User: The target is a (2Fe-2S) ferredoxin from Methylobacterium. What site does this 66-residue minibinder occupy?

Target: MSKAEVTKRGPVKGTAKGTAKAATAPFAEIVMVCAKCAKRQGIGAKAVRGGLRRALKADRRGRKVRVVETGCLGLCPKRSLTLATAGSLGAGRLLVLDPALEPAAMLDALLPGRNPGALP

Starting binder: YLLARILREAAEIVANEHSDGEVVDPARELVKKYHKNRGKAAGLVAYQLLQRGNEDLAEAIVKRFG

Predicted starting complex, target first:
């Protein structure tokens, strides 16, 4: 079976490698977990962070994502987690997620896809 | 809006980047200025630092001031 080809799907040297920051090159991101919301849900921010970190290891996109517990990101809903990424803050968005979501689903919401594709 | 102001001010801090140490004091002042939204303020400085590839400092800013 040709399992070797799976590893070549990611960013390759052919796209603006090095400092040019290729269009699809992995980029670093910081996920912020509101500690107050996580505590209110009875989960704890450390548990949320741990689940996200484990899911990131399984994420074949090769992202360099850090997960950090933070103070207030905004008002916390009673039955939800509040998260953000540095990128989502740059776009003016917070994410309110169901604490029962699988960590991988949380990542999909936080990192919905990269590459909007074409320039219009 | 408030978020747009914080974003602009964070961009100015990072645009004046000389060394990692030179970002810390302005970042602290920004978070202090917007203390009711400290996670946002620290996160937006981190956003700008990530644009420049400074991952370790970006994480540190959020950890310290977020």
């Amino acid at each position: 079976m040709s399992k070797a080809e799976v590893t070549k799907r990611g960013p390759v040297k052919g796209t603006a490698k090095g400092t040019a920051k290729a269009a699809t090159a992995p980029f670093a991101e910081i996920v912020m977990v509101c500690a107050k919301c996580a505590k209110r849900q009875g989960i704890g921010a450390k548990a949320v962070r741990g689940g996200l970190r484990r899911a990131l290891k399984a994420d074949r996109r090769g992202r360099k994502v850090r997960v950090v517990e933070t103070g207030c990101l905004g008002l916390c809903p009673k039955r939800s987690l509040t998260l953000a990424t540095a990128g989502s803050l740059g776009a003016g968005r917070l994410l309110v997620l169901d604490p029962a979501l699988e960590p991988a689903a949380m990542l999909d919401a936080l990192l919905p896809g990269r590459n909007p594709g074409a320039l219009p | 809006y408030l978020l747009a102001r914080i974003l602009r001010e964070a961009a100015e801090i990072v645009a004046n980047e000389h060394s990692d140490g030179e970002v810390v004091d302005p970042a602290r002042e920004l978070v202090k200025k917007y203390h009711k939204n400290r996670g946002k303020a620290a996160g937006l400085v981190a956003y700008q630092l990530l644009q420049r590839g400074n991952e370790d400092l970006a994480e540190a800013i959020v950890k310290r001031f977020g």

Advisor: The site spans the target's strand residues Glu29, Ile30, Met32, Arg66 and Val68, a loop around Cys72 and Leu73, and a helical patch of Ala86, Gly87, Leu89 and Gly90. The binder meets it mainly through helices 3 and 4. All structures and effects here come from prediction, with no binding measured.

User: What does Arg38Tyr + Gly39Ile do to the binder?

Advisor: Computed binding drops sharply, so the starting design remains the parent sequence, the one each round builds on. In helix 3, Arg38 only grazes target Cys72, while Gly39 shares a backbone hydrogen bond with it. The variant cannot be placed reliably. Branched isoleucine may crowd that close approach, though either change could be responsible.

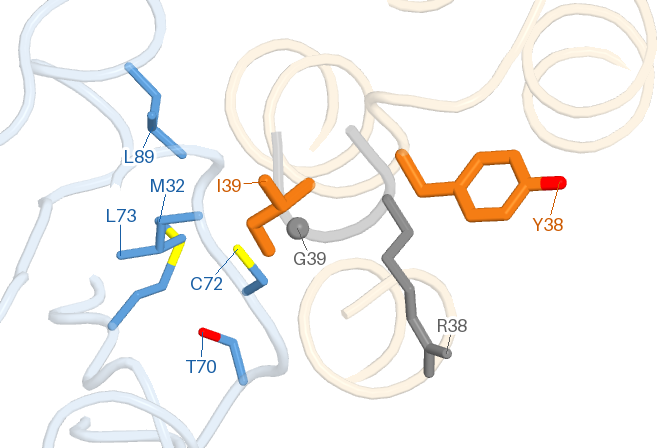
Arg38Tyr + Gly39Ile near target Cys72 and Leu73, with old side chains gray, new ones orange and target residues blue. The close-ups each come from a single predicted structure, whose polar contacts are dashed; the text goes by what most predictions agree on, which may be fewer bonds.

User: What about Gly66Ser?

Advisor: Predicted affinity is essentially unchanged, and the parent sequence stays. The terminal glycine skims target Thr70 and Gly71. Serine rests against Thr70, and binder Lys40 reaches target Leu94, without evident benefit.

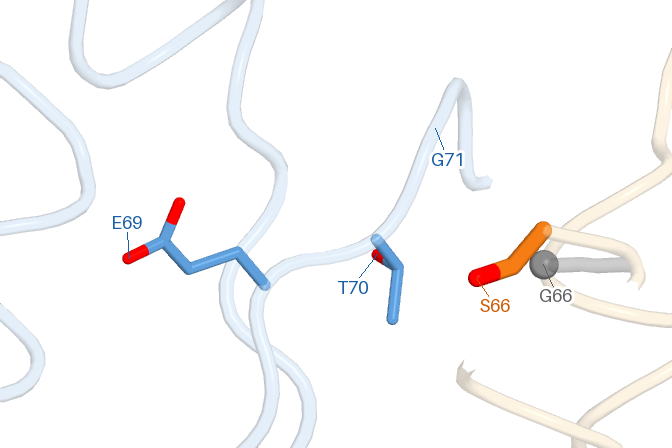
Gly66Ser beside target Thr70 and Gly71, with the old binder overlaid on the new pose.

User: And Tyr47Arg + Asp56Phe + Val62Met?

Advisor: These are expected to hurt badly and are dropped. Tyr47 in helix 3 covers the target's helical patch. In helix 4, Asp56 forms a salt bridge with target Arg66, and Val62 nestles against target Ile30, Met32 and Val68. With all three altered, no dependable pose emerges, and the blame cannot be divided.

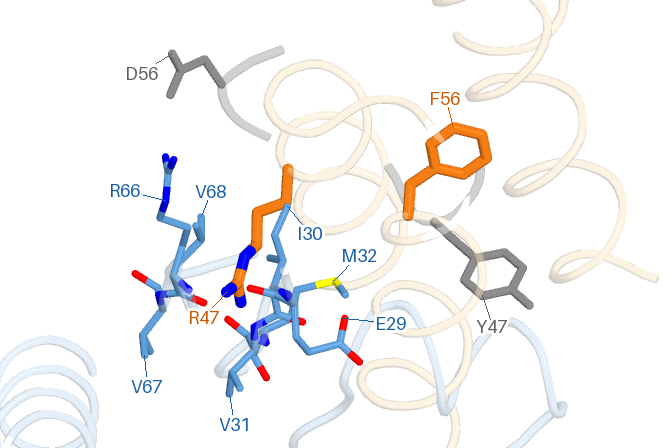
Asp56Phe and Tyr47Arg overlaid on the earlier pose, with target Ile30, Met32 and Arg66.

User: How does Leu3Met + Leu7Lys + Lys40Ile fare?

Advisor: It is expected to enhance affinity and becomes the parent sequence. In helix 1, Met3 keeps leucine's contact with target Gly92. Lys7 lies against target Gly90, which leucine hardly reached, and hydrogen-bonds to its backbone. In helix 3, Ile40 turns a glancing contact into nonpolar packing with target Leu73. Binder Glu55 also gains a backbone hydrogen bond with target Arg66. Any of these gains may contribute.

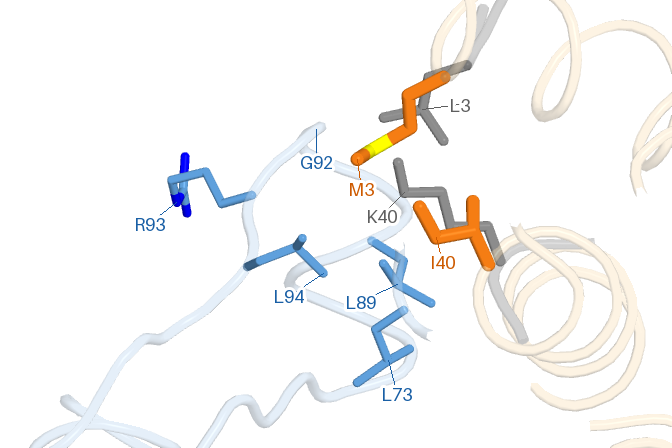
Lys40Ile and Leu3Met with target Leu73, Leu89 and Gly92.

User: What happens with Tyr47Ile?

Advisor: Computed binding goes down, so tyrosine stays. Its ring spans target Ala86, Gly87 and Gly90, whereas isoleucine reaches only Ala86, and binder Leu50 loses target Ala28. A flat ring probably suits the shallow surface these small residues form.

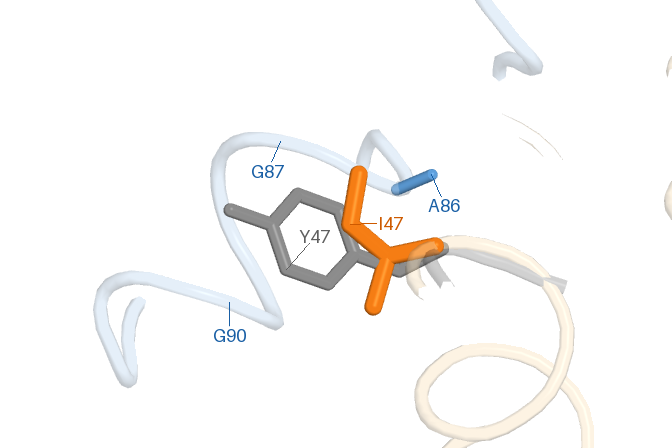
Tyr47Ile against target Ala86, Gly87 and Gly90.

User: And a round with Gly39Ile + Glu59Asp?

Advisor: The pair is expected to reduce affinity and is not kept. Ile39 touches target Thr70 through Leu73 but loses the backbone bond to Cys72, and binder Ile40 parts from target Leu73. In helix 4, Asp59 preserves glutamate's salt bridge with target Arg66, making position 39 the likelier cause.

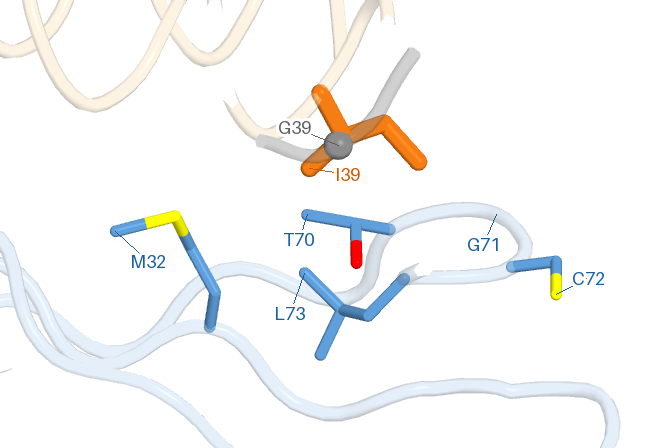
Gly39Ile beside target Thr70, Gly71, Cys72 and Leu73.

User: What about Gly39Phe + Tyr47Asn?

Advisor: Computed binding falls, leaving the parent sequence in place. Phe39 meets target Gly71 and Cys72, but the backbone bonds from binder positions 39 and 66 to that loop disappear, as does Ile40's contact with target Leu73. Asn47 retains only target Ala86. Both crowding and lost coverage plausibly matter.

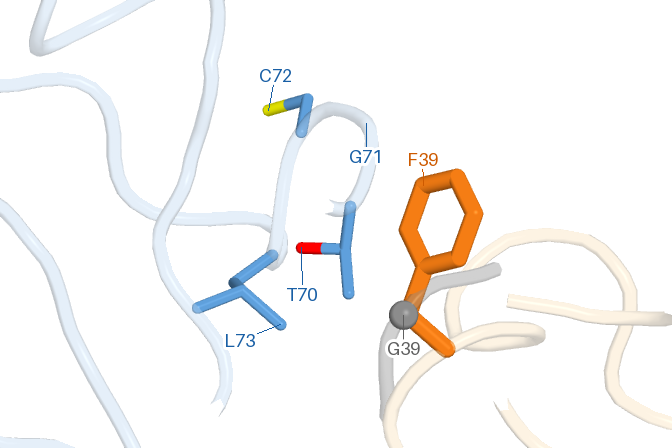
Gly39Phe next to target Gly71 and Cys72.

User: How does Tyr47Val + Leu50Arg + Val62Ile compare?

Advisor: It is expected to reduce affinity greatly and is discarded. Val47 loses target Gly87. Leu50, in helix 3, lies across target Ala28, Glu29 and Ile30; arginine bonds to the Ala28 backbone and pairs with Glu29 but gives up Ile30. Ile62 adds target Ile30, while binder Glu55 loses its salt bridge to target Arg66. The new polar contacts apparently cannot repay the losses.

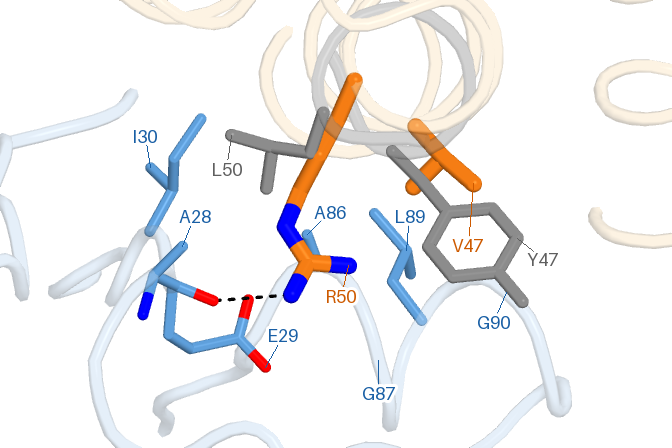
Leu50Arg and Tyr47Val with target Ala28, Glu29, Ala86 and Gly90.

User: What does Asn37Leu + Leu50Val do?

Advisor: Computed binding goes down steeply, and neither change is kept. Asn37, in a binder loop, only brushes target Cys72 through Gly74. Valine may be too short to cover target Ala28 through Ile30 as Leu50 does, but without a credible pose that remains a guess.

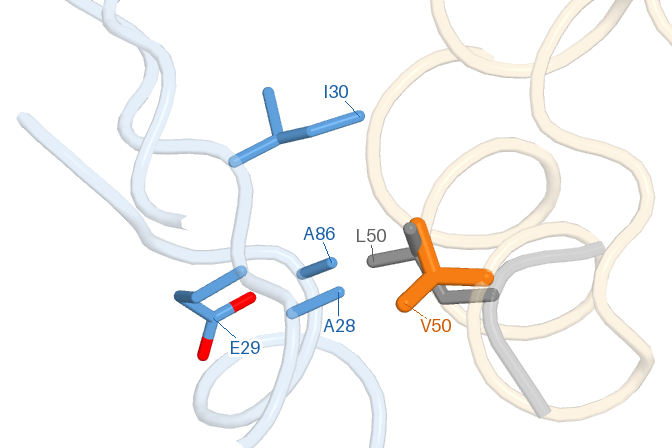
Leu50Val overlaid on the earlier pose, near target Ala28, Glu29 and Ile30.

User: And Tyr47His + Leu50Arg?

Advisor: This is expected to hurt severely, so the parent sequence stands. The prediction finds no convincing arrangement. A smaller polar ring and a charged side chain probably spoil helix 3's hydrophobic cover over target Ala86 and Ile30.

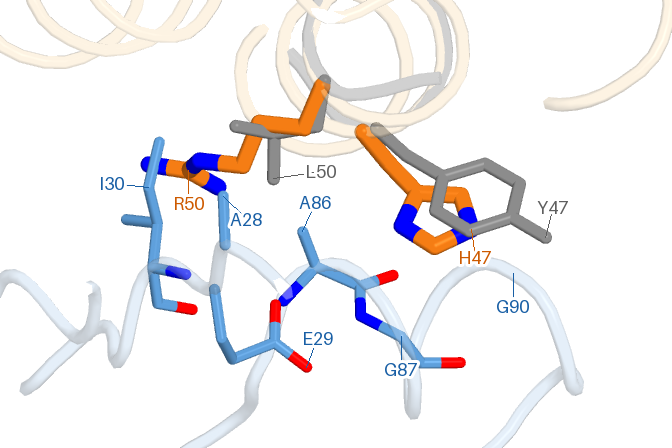
Tyr47His + Leu50Arg overlaid on the earlier pose, with target Glu29, Ile30 and Ala86.

User: What about Tyr47Phe?

Advisor: Computed binding holds about level, and tyrosine is retained. Phenylalanine covers the same target residues, Ala86, Gly87 and Gly90, suggesting that the ring matters and the hydroxyl adds little.

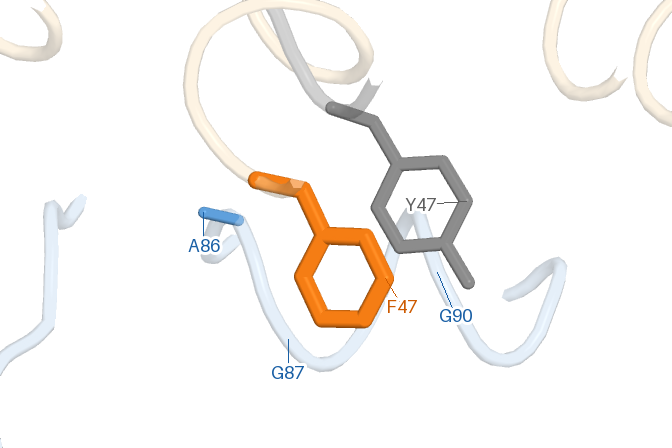
Tyr47Phe against target Ala86, Gly87 and Gly90.

User: How does the round with Met3Leu + Gly43Ile + Glu59Asp go?

Advisor: It is expected to reduce affinity markedly and is set aside. No trustworthy pose results. Leucine at position 3 and aspartate at 59 keep their contacts in earlier variants, so suspicion falls on Gly43. It sits in helix 3, just touching target Met32, Ala86 and Leu89, where isoleucine may not fit.

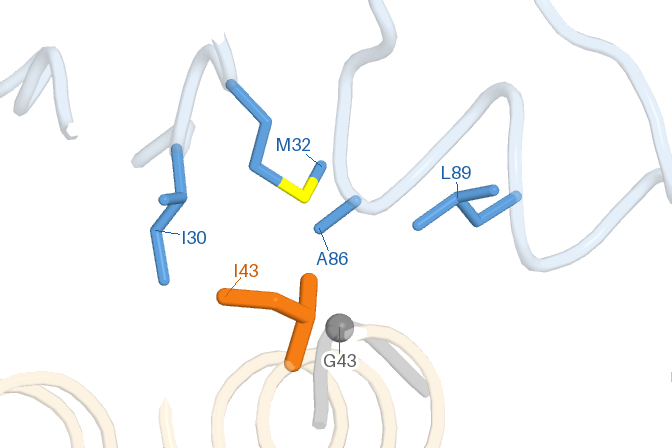
Gly43Ile among target Ile30, Met32, Ala86 and Leu89.

User: And Lys7His + Lys63Leu + Gly66Leu?

Advisor: Computed binding declines, so none carries forward. His7 still touches target Gly90 but lacks the hydrogen bond. Leu63, in helix 4, largely loses lysine's contact with target Val68. Leu66 leans on target Thr70 in place of glycine's backbone bond to Gly71, and binder Gly39 and Glu55 lose their backbone bonds too. Those missing bonds may explain the decline.

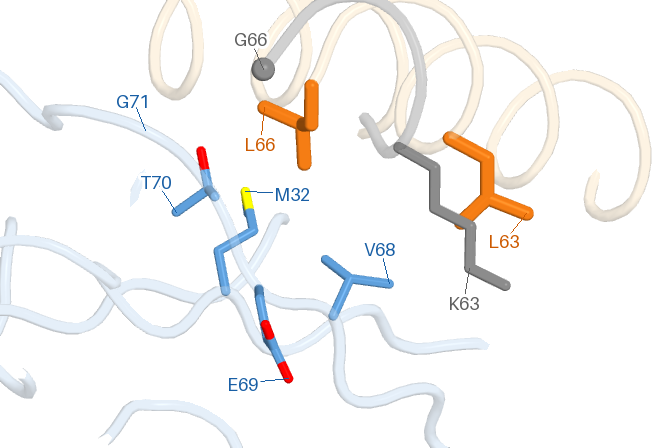
Gly66Leu and Lys63Leu near target Val68, Thr70 and Gly71.

User: What does Lys7His + Leu44Glu do?

Advisor: The pair is expected to hurt and is dropped. Histidine again forfeits the hydrogen bond to target Gly90. In helix 3, Glu44 keeps leucine's contact with target Leu89, but sets a charge against a nonpolar side chain, probably at a cost.

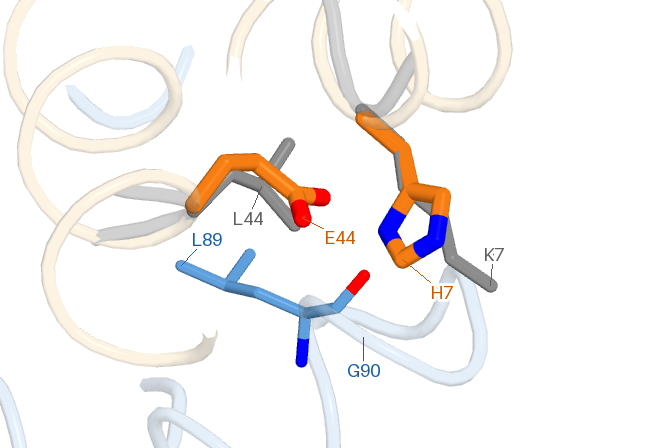
Lys7His + Leu44Glu by target Leu89 and Gly90, with the old binder overlaid on the new pose.

User: What about Glu17Ala + Gly39Ala?

Advisor: Computed binding goes up, making this the parent sequence. Ala39 trades the backbone bond with target Cys72 for contact with Leu73, so a methyl group seems to fit where larger groups crowd. Binder loop position 17 has no lasting target contact before or after, though it may still contribute.

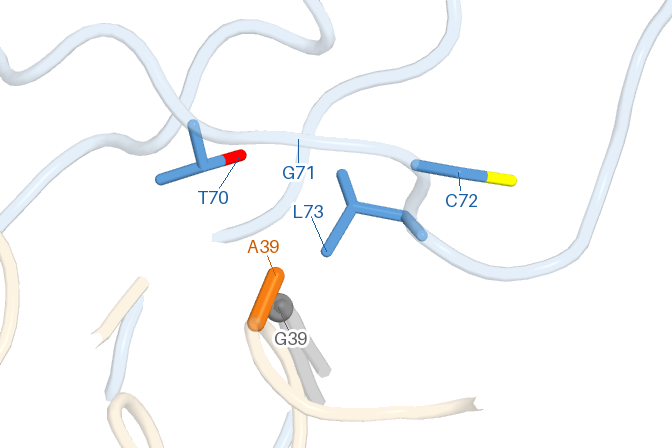
Gly39Ala beside target Cys72 and Leu73.

User: And Tyr1Ser?

Advisor: It is expected to enhance affinity substantially and joins the parent sequence. Neither residue at the binder's N-terminus touches the target consistently, so the contacts do not explain the gain.

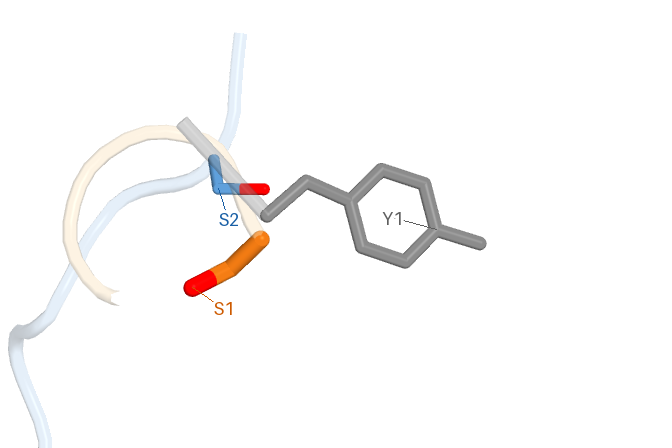
Tyr1Ser with target Ser2.

User: Which design comes out best overall?

Advisor: The one carrying Tyr1Ser + Leu3Met + Leu7Lys + Glu17Ala + Gly39Ala + Lys40Ile, with a confidently modelled interface and computed binding far above the start.

Its sequence: SLMARIKREAAEIVANAHSDGEVVDPARELVKKYHKNRAIAAGLVAYQLLQRGNEDLAEAIVKRFG

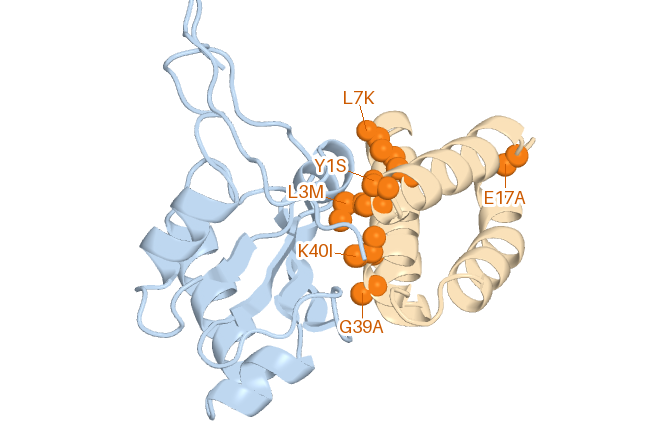
The final complex, with the target pale blue, the binder pale orange and side chains that differ from the start as orange spheres.

User: What does this target want from a binder?

Advisor: The predictions favor a close-fitting, nonpolar helix 3: tyrosine or phenylalanine at 47 over the target's helical patch, Leu50 against target Ile30, Leu44 against target Leu89, and Ala39 and Ile40 at target Leu73, with glycine at 43.

On helix 4, they favor keeping acidic Glu55, Asp56 and Glu59 around target Arg66, with Val62 and Lys63 against target Val68. At the edges, Met3 meets target Gly92, while Lys7 and Gly66 hydrogen-bond to the target backbone. Serine is preferred to tyrosine at position 1, for unclear reasons.

They disfavor losing the six-membered ring at 47 and, judging only from combined changes, bulk at 39 or 43, charge at 44 or 50, and histidine at 7.